# A helical minibinder against a PfpI family protease

The binder covers a largely aromatic helical face of an intracellular PfpI family protease from Eubacteriales, together with neighbouring loops that mix polar and nonpolar side chains. Two helices of the 78-residue binder lie across this surface. All structures and outcomes here are predictions, with no binding measurements behind them.

Target sequence, possibly a single domain: MRYQGKRVAIIVDTGTHDHEFWFPYYRFLEEGAQVVVAGLESGQVLGEGVNGKDGLPIPVDCKIDELRAEEIDLLFLPGGIYGPLRLRMHQPLIELVRACHARGTLICSICHAPWILISAGLVRGRTIACPPDIAVDIENAGGVPTEEPAVLDKGVLSSVYFGRLPEMFALLNQNWPV

Starting binder: SKKELLKLVVKFMKFFLKADNDGDSEESFELFEIVLSGAKKAKNAEDYVKFVREAFKKFSKQYKDYQEEFEKAIKKVQ

The two are predicted to dock like this:
């Protein structure tokens, strides 16, 4: 299995995009990864659906501040609107993202999750795939926004939205795990 | 097996990613919920296929094209 023995953390909150959580979740499990889902509190959160509809319940295994960067081989940041918007203000997450990046853990970002990268100081000098509606945020933070389906730049793998998840995982599989 | 179950779940989710891109979002969301519910309940691939087929009986007029694609995907995994 492609991800056998790898430890993946997926970070969620209410308003995390359903497809951008559930597809990676099952995709990592399918290939043998150990997946932990972390949020502000353990229990569950409500995902974000499509076309303005509420999403599905997402189980949360533990709190973000219970995670240790040295125990994570890949950190996955799903999109949505309210999820990333709230998470970018959560200081324990910002510290975790920085610690993971500093030790070479691959950071994956999709949709509006680059708001979290901006808060963590990981955008400057990088090309970041993102929706066009936050391109100005990437530019103002010193990065280069793109609508290419997926980009890997200096330890950050980004993708535009759930419809590009196939391309995102194709690029991931070319570069991780080694 | 659990491995076969996860393969079917991922394969069906890939289908939904493309269907939502084609503008069938409300129907695709309902089918996504069915696929996910089946993945949470099923013990193995055969149990999952049974659950998904039973769910499609309830919505056959609305989801006939998706049902045909699901049956193709089931054959390719098995």
């Amino acid at each position: 299995m492609r991800y056998q023995g790898k430890r993946v953390a997926i970070i969620v909150d209410t308003g995390t995009h359903d497809h951008e959580f559930w597809f990676p979740y099952y995709r990592f499990l399918e290939e043998g990864a150990q997946v932990v889902v972390a949020g502000l509190e353990s229990g569950q959160v409500l995902g974000e659906g499509v076309n303005g509809k509420d999403g599905l319940p997402i189980p949360v295994d533990c709190k973000i501040d219970e995670l240790r960067a040295e125990e994570i081989d890949l950190l996955f940041l799903p999109g949505g609107i309210y999820g990333p918007l709230r998470l970018r203000m959560h200081q324990p997450l910002i510290e975790l993202v920085r610690a993971c990046h500093a030790r070479g853990t691959l950071i994956c970002s999709i949709c509006h999750a680059p708001w979290i990268l901006i808060s963590a100081g990981l955008v400057r000098g990088r090309t970041i795939a993102c929706p066009p509606d936050i391109a100005v945020d990437i530019e103002n933070a010193g990065g280069v926004p793109t609508e290419e389906p997926a980009v890997l730049d200096k330890g950050v793998l980004s993708s535009v939205y759930f419809g590009r998840l196939p391309e995102m995982f194709a690029l991931l599989n070319q570069n991780w795990p080694v | 097996s659990k491995k076969e179950l996860l393969k079917l779940v991922v394969k069906f989710m890939k289908f939904f990613l493309k269907a939502d891109n084609d503008g069938d979002s409300e129907e695709s969301f309902e089918l996504f919920e069915i696929v996910l519910s089946g993945a949470k309940k099923a013990k193995n691939a055969e149990d999952y296929v049974k659950f998904v087929r039973e769910a499609f009986k309830k919505f056959s007029k609305q989801y006939k094209d998706y049902q045909e694609e699901f049956e193709k995907a089931i054959k390719k995994v098995q």

Each mutant is made from the running best and compared with it. Mutations are always in the binder.

## Lysine 3 to tyrosine

Lys3, early in the first helix, rests against target Met1. Predicted binding is reduced with tyrosine here. The ring keeps Met1 and reaches target Glu30, but may be a poor substitute for a flexible, positive side chain near that acid.

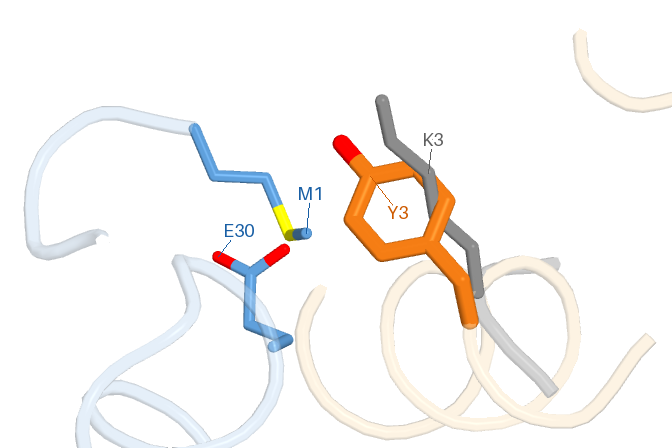
Lysine 3 to tyrosine near target Met1 and Glu30, with the old side chain gray, the new one orange and target residues blue. Dashes in these pictures mark polar contacts in a single prediction; some don't hold up in repeat predictions, and the text doesn't count them.

## Lysine 3 to phenylalanine, phenylalanine 32 to valine

Lys3 touches target Met1, while Phe32, in the second helix, lies against target His19 and Trp22. Predicted binding is greatly reduced, and the binder docks differently. Phe3 now meets target Pro57, Ile58 and Pro59, and Val32 meets target Phe23 and Tyr26. Losing the ring at 32 may remove an anchor, though the new ring at 3 could also drive the move.

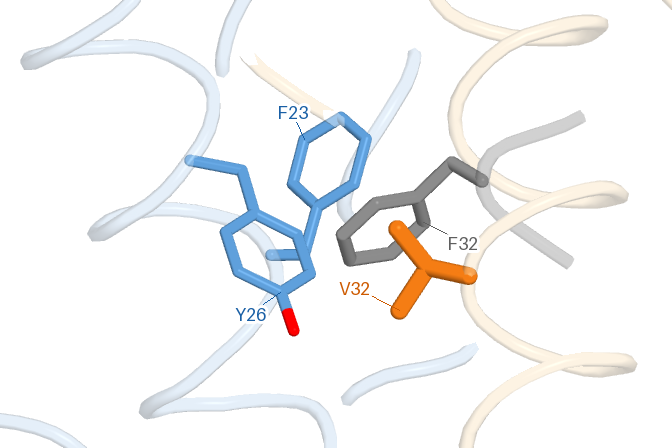
Phenylalanine 32 to valine near target Phe23 and Tyr26, with the old binder laid onto the new pose.

## Leucine 36 to glutamate, lysine 40 to tryptophan

In the second helix, Leu36 contacts target Trp22, Tyr26 and Leu56, and Lys40 leans on the same tryptophan. The pair reduces predicted binding. Glu36 hydrogen-bonds to target His19, and Trp40 reaches target Pro59. However, the glutamate brings charge into a nonpolar patch close to target Asp18, and repulsion may outweigh those gains.

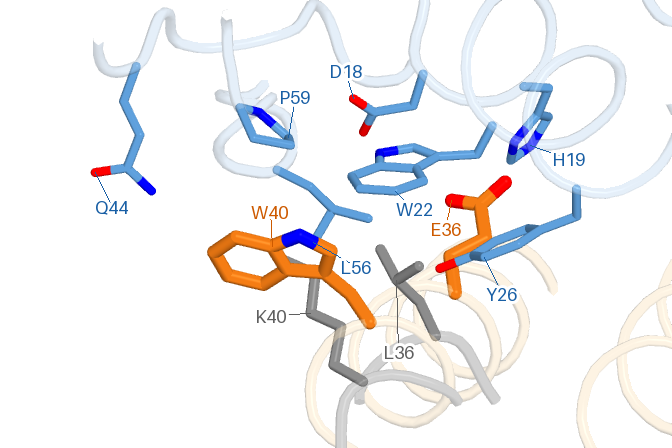
Leucine 36 to glutamate and lysine 40 to tryptophan, with target Asp18, His19, Trp22, Tyr26, Leu56 and Pro59.

## Phenylalanine 16 to alanine, leucine 17 to aspartate

Both positions are in the first helix. Phe16 has no lasting target contact, whereas Leu17 nestles among target His19, Phe23, Phe162, Leu165 and Pro166. Predicted binding is sharply reduced, and the binder cannot be placed reliably. Burying a carboxylate in that hydrophobic pocket is a likely cost, although the alanine may also disturb the binder's fold.

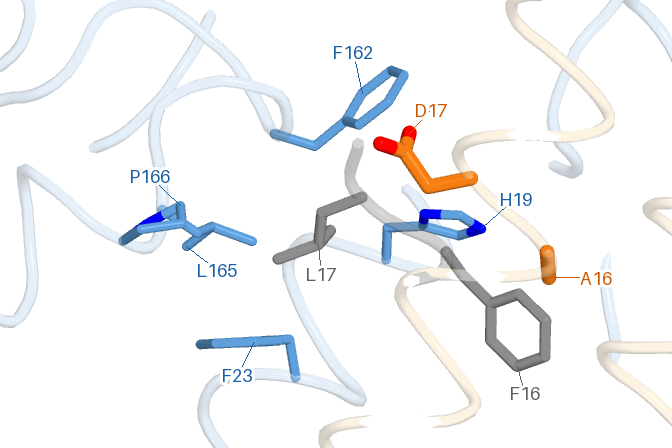
Phenylalanine 16 to alanine and leucine 17 to aspartate, with target His19, Phe23, Phe162, Leu165 and Pro166.

## Lysine 2 to arginine, phenylalanine 29 to tyrosine

Lys2 makes no persistent target contact, and Phe29, in the second helix, touches target Val50. Predicted binding is improved, making this mutant the running best. Arg2 only grazes target Leu29. Tyr29 hydrogen-bonds to target Asp18 and lies against His19, Gly49 and Val50. A hydroxyl that ties the ring to a nearby acid is a plausible reason, though neither mutation is tested alone.

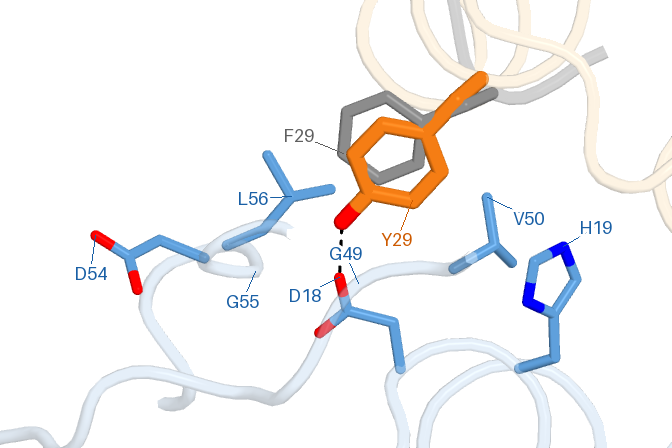
Phenylalanine 29 to tyrosine among target Asp18, His19, Gly49 and Val50.

## Phenylalanine 16 to valine

In the running best, Phe16 just brushes target His19 and Phe162. Valine leaves predicted binding essentially unchanged, and is not kept. It makes no regular target contact, suggesting that the ring contributes little to the interface.

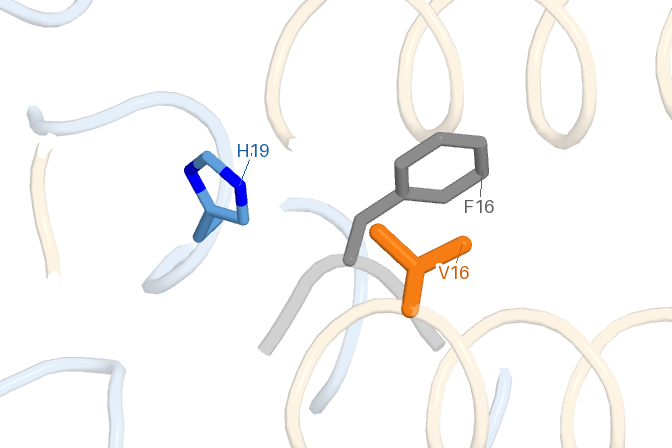
Phenylalanine 16 to valine near target His19.

## Methionine 13 to leucine

Met13 points from the first helix into target Trp22, Phe23 and Tyr26. With leucine, predicted binding is improved, and the mutation joins the running best. Leu13 keeps Phe23 and Tyr26 but loses Trp22, while binder Lys14 picks up target Pro166. The contacts offer no clear explanation; a less flexible side chain may cost less to immobilize.

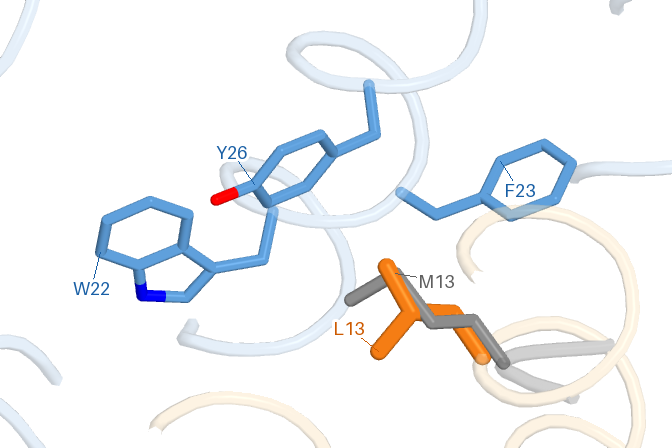
Methionine 13 to leucine against target Trp22, Phe23 and Tyr26.

## Lysine 3 to glutamine, leucine 36 to valine

Lys3 sits by target Met1, and Leu36 by target Trp22 and Tyr26. Predicted binding stays about level, so the running best stands. Gln3 hydrogen-bonds to the backbone of target Glu30, and Val36 trades Tyr26 for target Leu56. Both may be tolerated, or their effects may cancel.

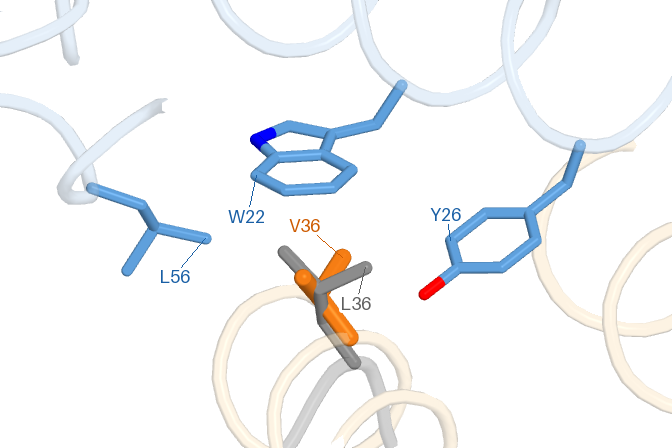
Leucine 36 to valine beside target Trp22, Tyr26 and Leu56.

## Leucine 6 to asparagine, aspartate 20 to asparagine

Near the start of the first helix, Leu6 covers target Tyr26, Leu29 and Glu30. Farther along, Asp20 hydrogen-bonds to target His19 and touches Phe162. This mutant shows a large reduction in predicted binding. Asn20 preserves its contacts, but Asn6 retains only Glu30, pointing to lost hydrophobic packing at 6 as the likelier cause.

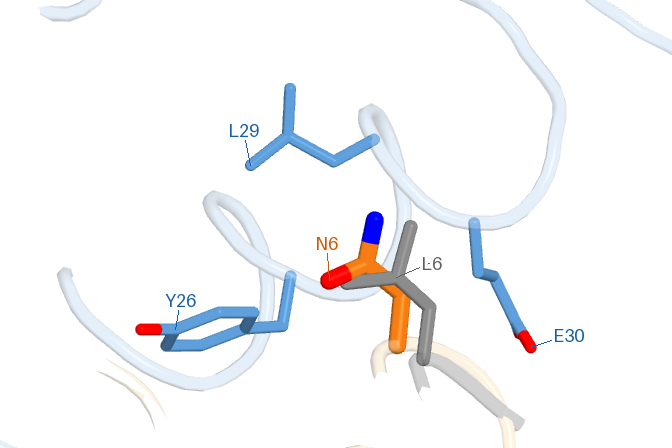
Leucine 6 to asparagine near target Tyr26, Leu29 and Glu30.

## Aspartate 20 to glutamine

Asp20 lies against target His19 and Phe162, with a hydrogen bond to the histidine. Predicted binding is much the same with glutamine, and aspartate stays. Gln20 touches both rings without that bond, so neither the bond nor the charge appears essential.

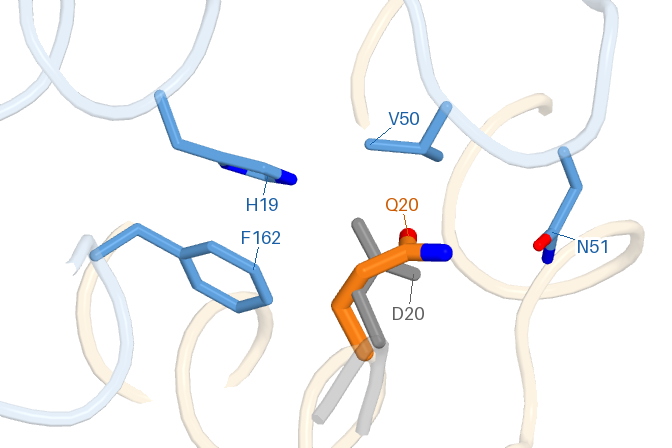
Aspartate 20 to glutamine with target His19, Val50, Asn51 and Phe162.

## Tyrosine 29 to leucine, lysine 40 to alanine

Tyr29 hydrogen-bonds to target Asp18 and rests on Gly49 and Val50; Lys40 contacts target Trp22. Together the mutations reduce predicted binding steeply. Leu29 reaches target His19 and Val50 but has no hydroxyl to offer Asp18, and Ala40 merely skims target Tyr26. Both losses could contribute.

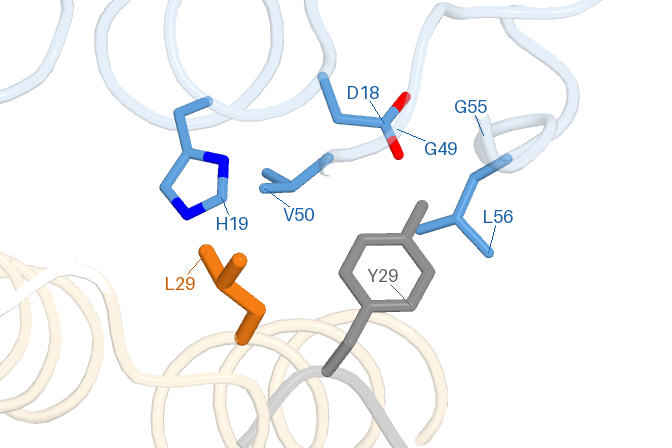
Tyrosine 29 to leucine among target Asp18, His19, Gly49 and Val50.

## Leucine 17 to isoleucine, asparagine 21 to valine

Leu17 contacts target His19, Phe23, Leu165 and Pro166. A helical turn later, Asn21 hydrogen-bonds to target Tyr161 and touches Phe162. Predicted binding is improved, and both mutations carry forward. Ile17 exchanges Pro166 for Phe162, Val21 also rests on Phe162, and binder Ser25 gains a hydrogen bond to target Asn51. Branched nonpolar side chains around Phe162 may more than repay the lost bond to Tyr161.

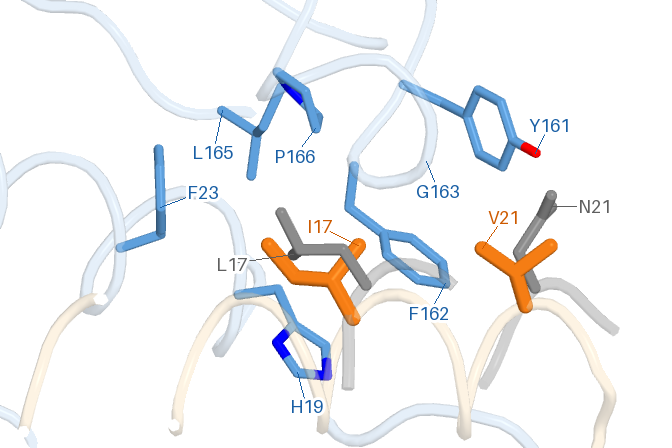
Leucine 17 to isoleucine and asparagine 21 to valine, with target His19, Phe23, Tyr161, Phe162 and Leu165.

## Valine 9 to alanine, valine 10 to leucine

In the first helix, Val9 touches target Tyr26, and Val10 fits among target Phe23, Tyr26, Arg27 and Glu30. A large reduction in predicted binding follows. Ala9 scarcely reaches Tyr26. Leu10 keeps its neighbours, but binder Leu13 loses target Phe23 and binder Asp20 loses target His19. A gap at 9 and extra bulk at 10 may shift the helix.

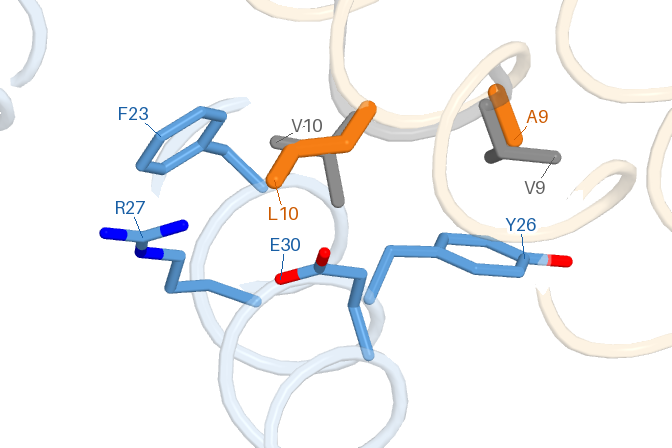
Valine 9 to alanine and valine 10 to leucine against target Phe23, Tyr26, Arg27 and Glu30.

## Valine 9 to isoleucine, leucine 36 to valine

Val9 and Leu36 both contact target Tyr26, and Leu36 also meets Trp22. Predicted binding is reduced. Ile9 stays on Tyr26, while Val36 leaves it for target Leu56, and binder contacts with target Asp18, Asn51 and Lys53 thin out. Val36 appeared earlier in a neutral pair, so crowding at 9 is a possible but unproven cause.

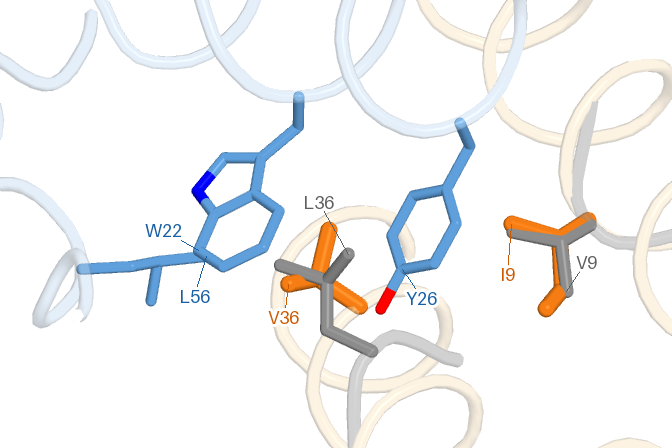
Valine 9 to isoleucine and leucine 36 to valine beside target Trp22, Tyr26 and Leu56.

## Valine 21 to threonine, tyrosine 29 to histidine

Val21 rests on target Phe162. Tyr29 hydrogen-bonds to target Asp18 and spreads over Gly49, Val50, Lys53 and Leu56. The mutant has reduced predicted binding. Thr21 only brushes target Tyr161, Phe162 and Gly163, and His29 makes glancing contact with target Asp18 and Asp54. More polar side chains seem to pack less well at both sites.

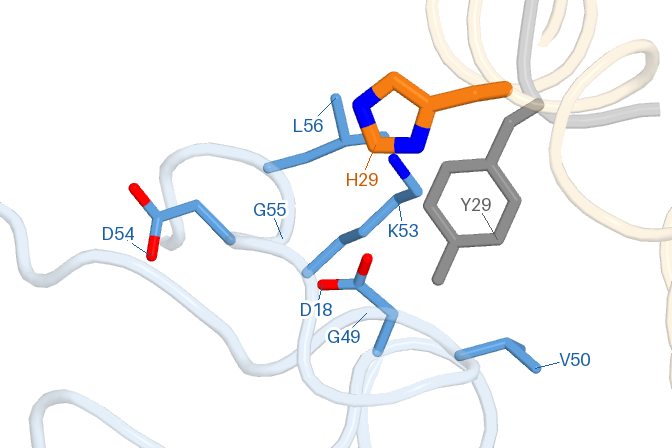
Tyrosine 29 to histidine with target Asp18, Gly49, Val50, Lys53, Asp54 and Leu56.

## Aspartate 20 to glycine, tyrosine 29 to histidine

Asp20 engages target His19 and Phe162 and has a backbone hydrogen bond with target Asn51, while Tyr29 links target Asp18 to the Val50 loop. Predicted binding is strongly reduced. His29 does hydrogen-bond to Asp18 this time, but Gly20 makes no stable target contact, and binder Val21 loses target Phe162. Glycine may loosen the helix, compounding any cost of the smaller ring.

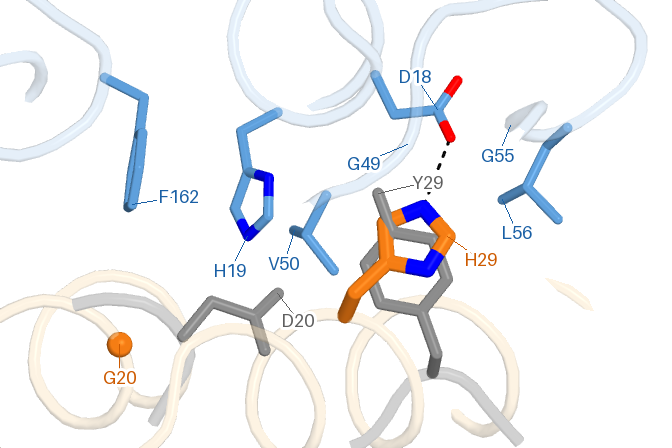
Aspartate 20 to glycine and tyrosine 29 to histidine, with target Asp18, His19, Val50 and Phe162.

## Glutamate 26 to aspartate

Glu26, in the second helix, forms a salt bridge with target Lys53. The swap leaves predicted binding virtually unchanged, and glutamate is retained. Asp26 keeps the bridge, probably because the flexible lysine can reach either acid.

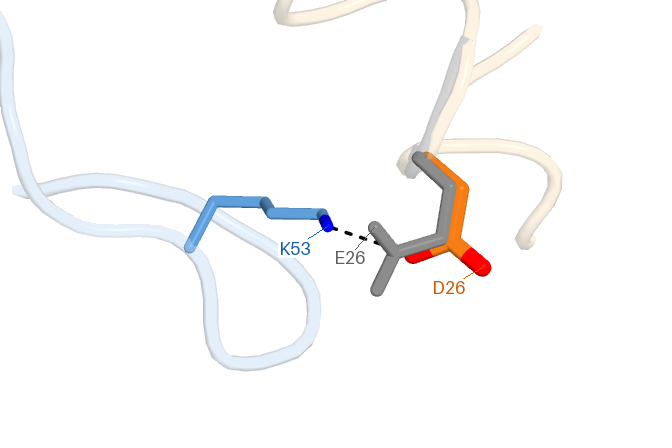
Glutamate 26 to aspartate beside target Lys53.

## The best design

The best design carries lysine 2 to arginine, methionine 13 to leucine, leucine 17 to isoleucine, asparagine 21 to valine and phenylalanine 29 to tyrosine. Its predicted binding is greatly improved over the start, and its interface is modelled with confidence.

Final binder: SRKELLKLVVKFLKFFIKADVDGDSEESYELFEIVLSGAKKAKNAEDYVKFVREAFKKFSKQYKDYQEEFEKAIKKVQ

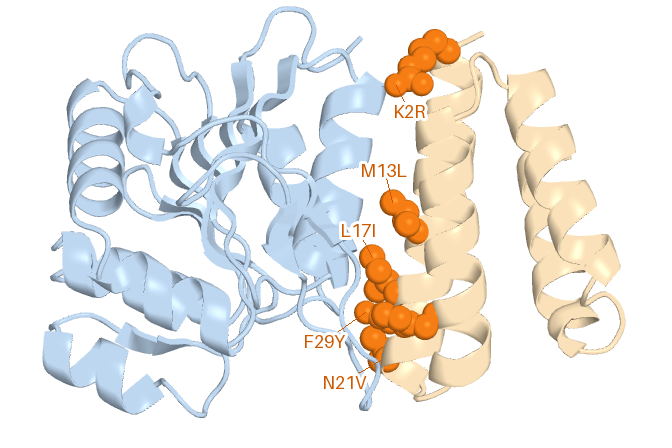
The final complex, with the target pale blue, the binder pale orange and side chains that differ from the start as orange spheres.

## What this target wants from a binder

The predictions favor a closely fitted nonpolar stripe along the binder's first helix. Leu6, Val9, Val10 and Leu13 cover the target face around Phe23 and Tyr26, and Ile17 and Val21 continue onto target Phe162. On the second helix, they favor Phe32 and an aliphatic residue at 36 against target Trp22, with Tyr29 pairing a broad ring with a hydrogen bond to target Asp18.

There is more freedom at the edges. Binder position 16 accepts valine, 20 accepts glutamine, and 26 takes either acid opposite target Lys53.

The predictions disfavor acids at binder positions 17 and 36, asparagine at 6, resizing the valines at 9 and 10, glycine at 20, smaller side chains at 29 or 32, and aromatics at 3. Most of these warnings come from paired mutations, so the blame on any one position is tentative.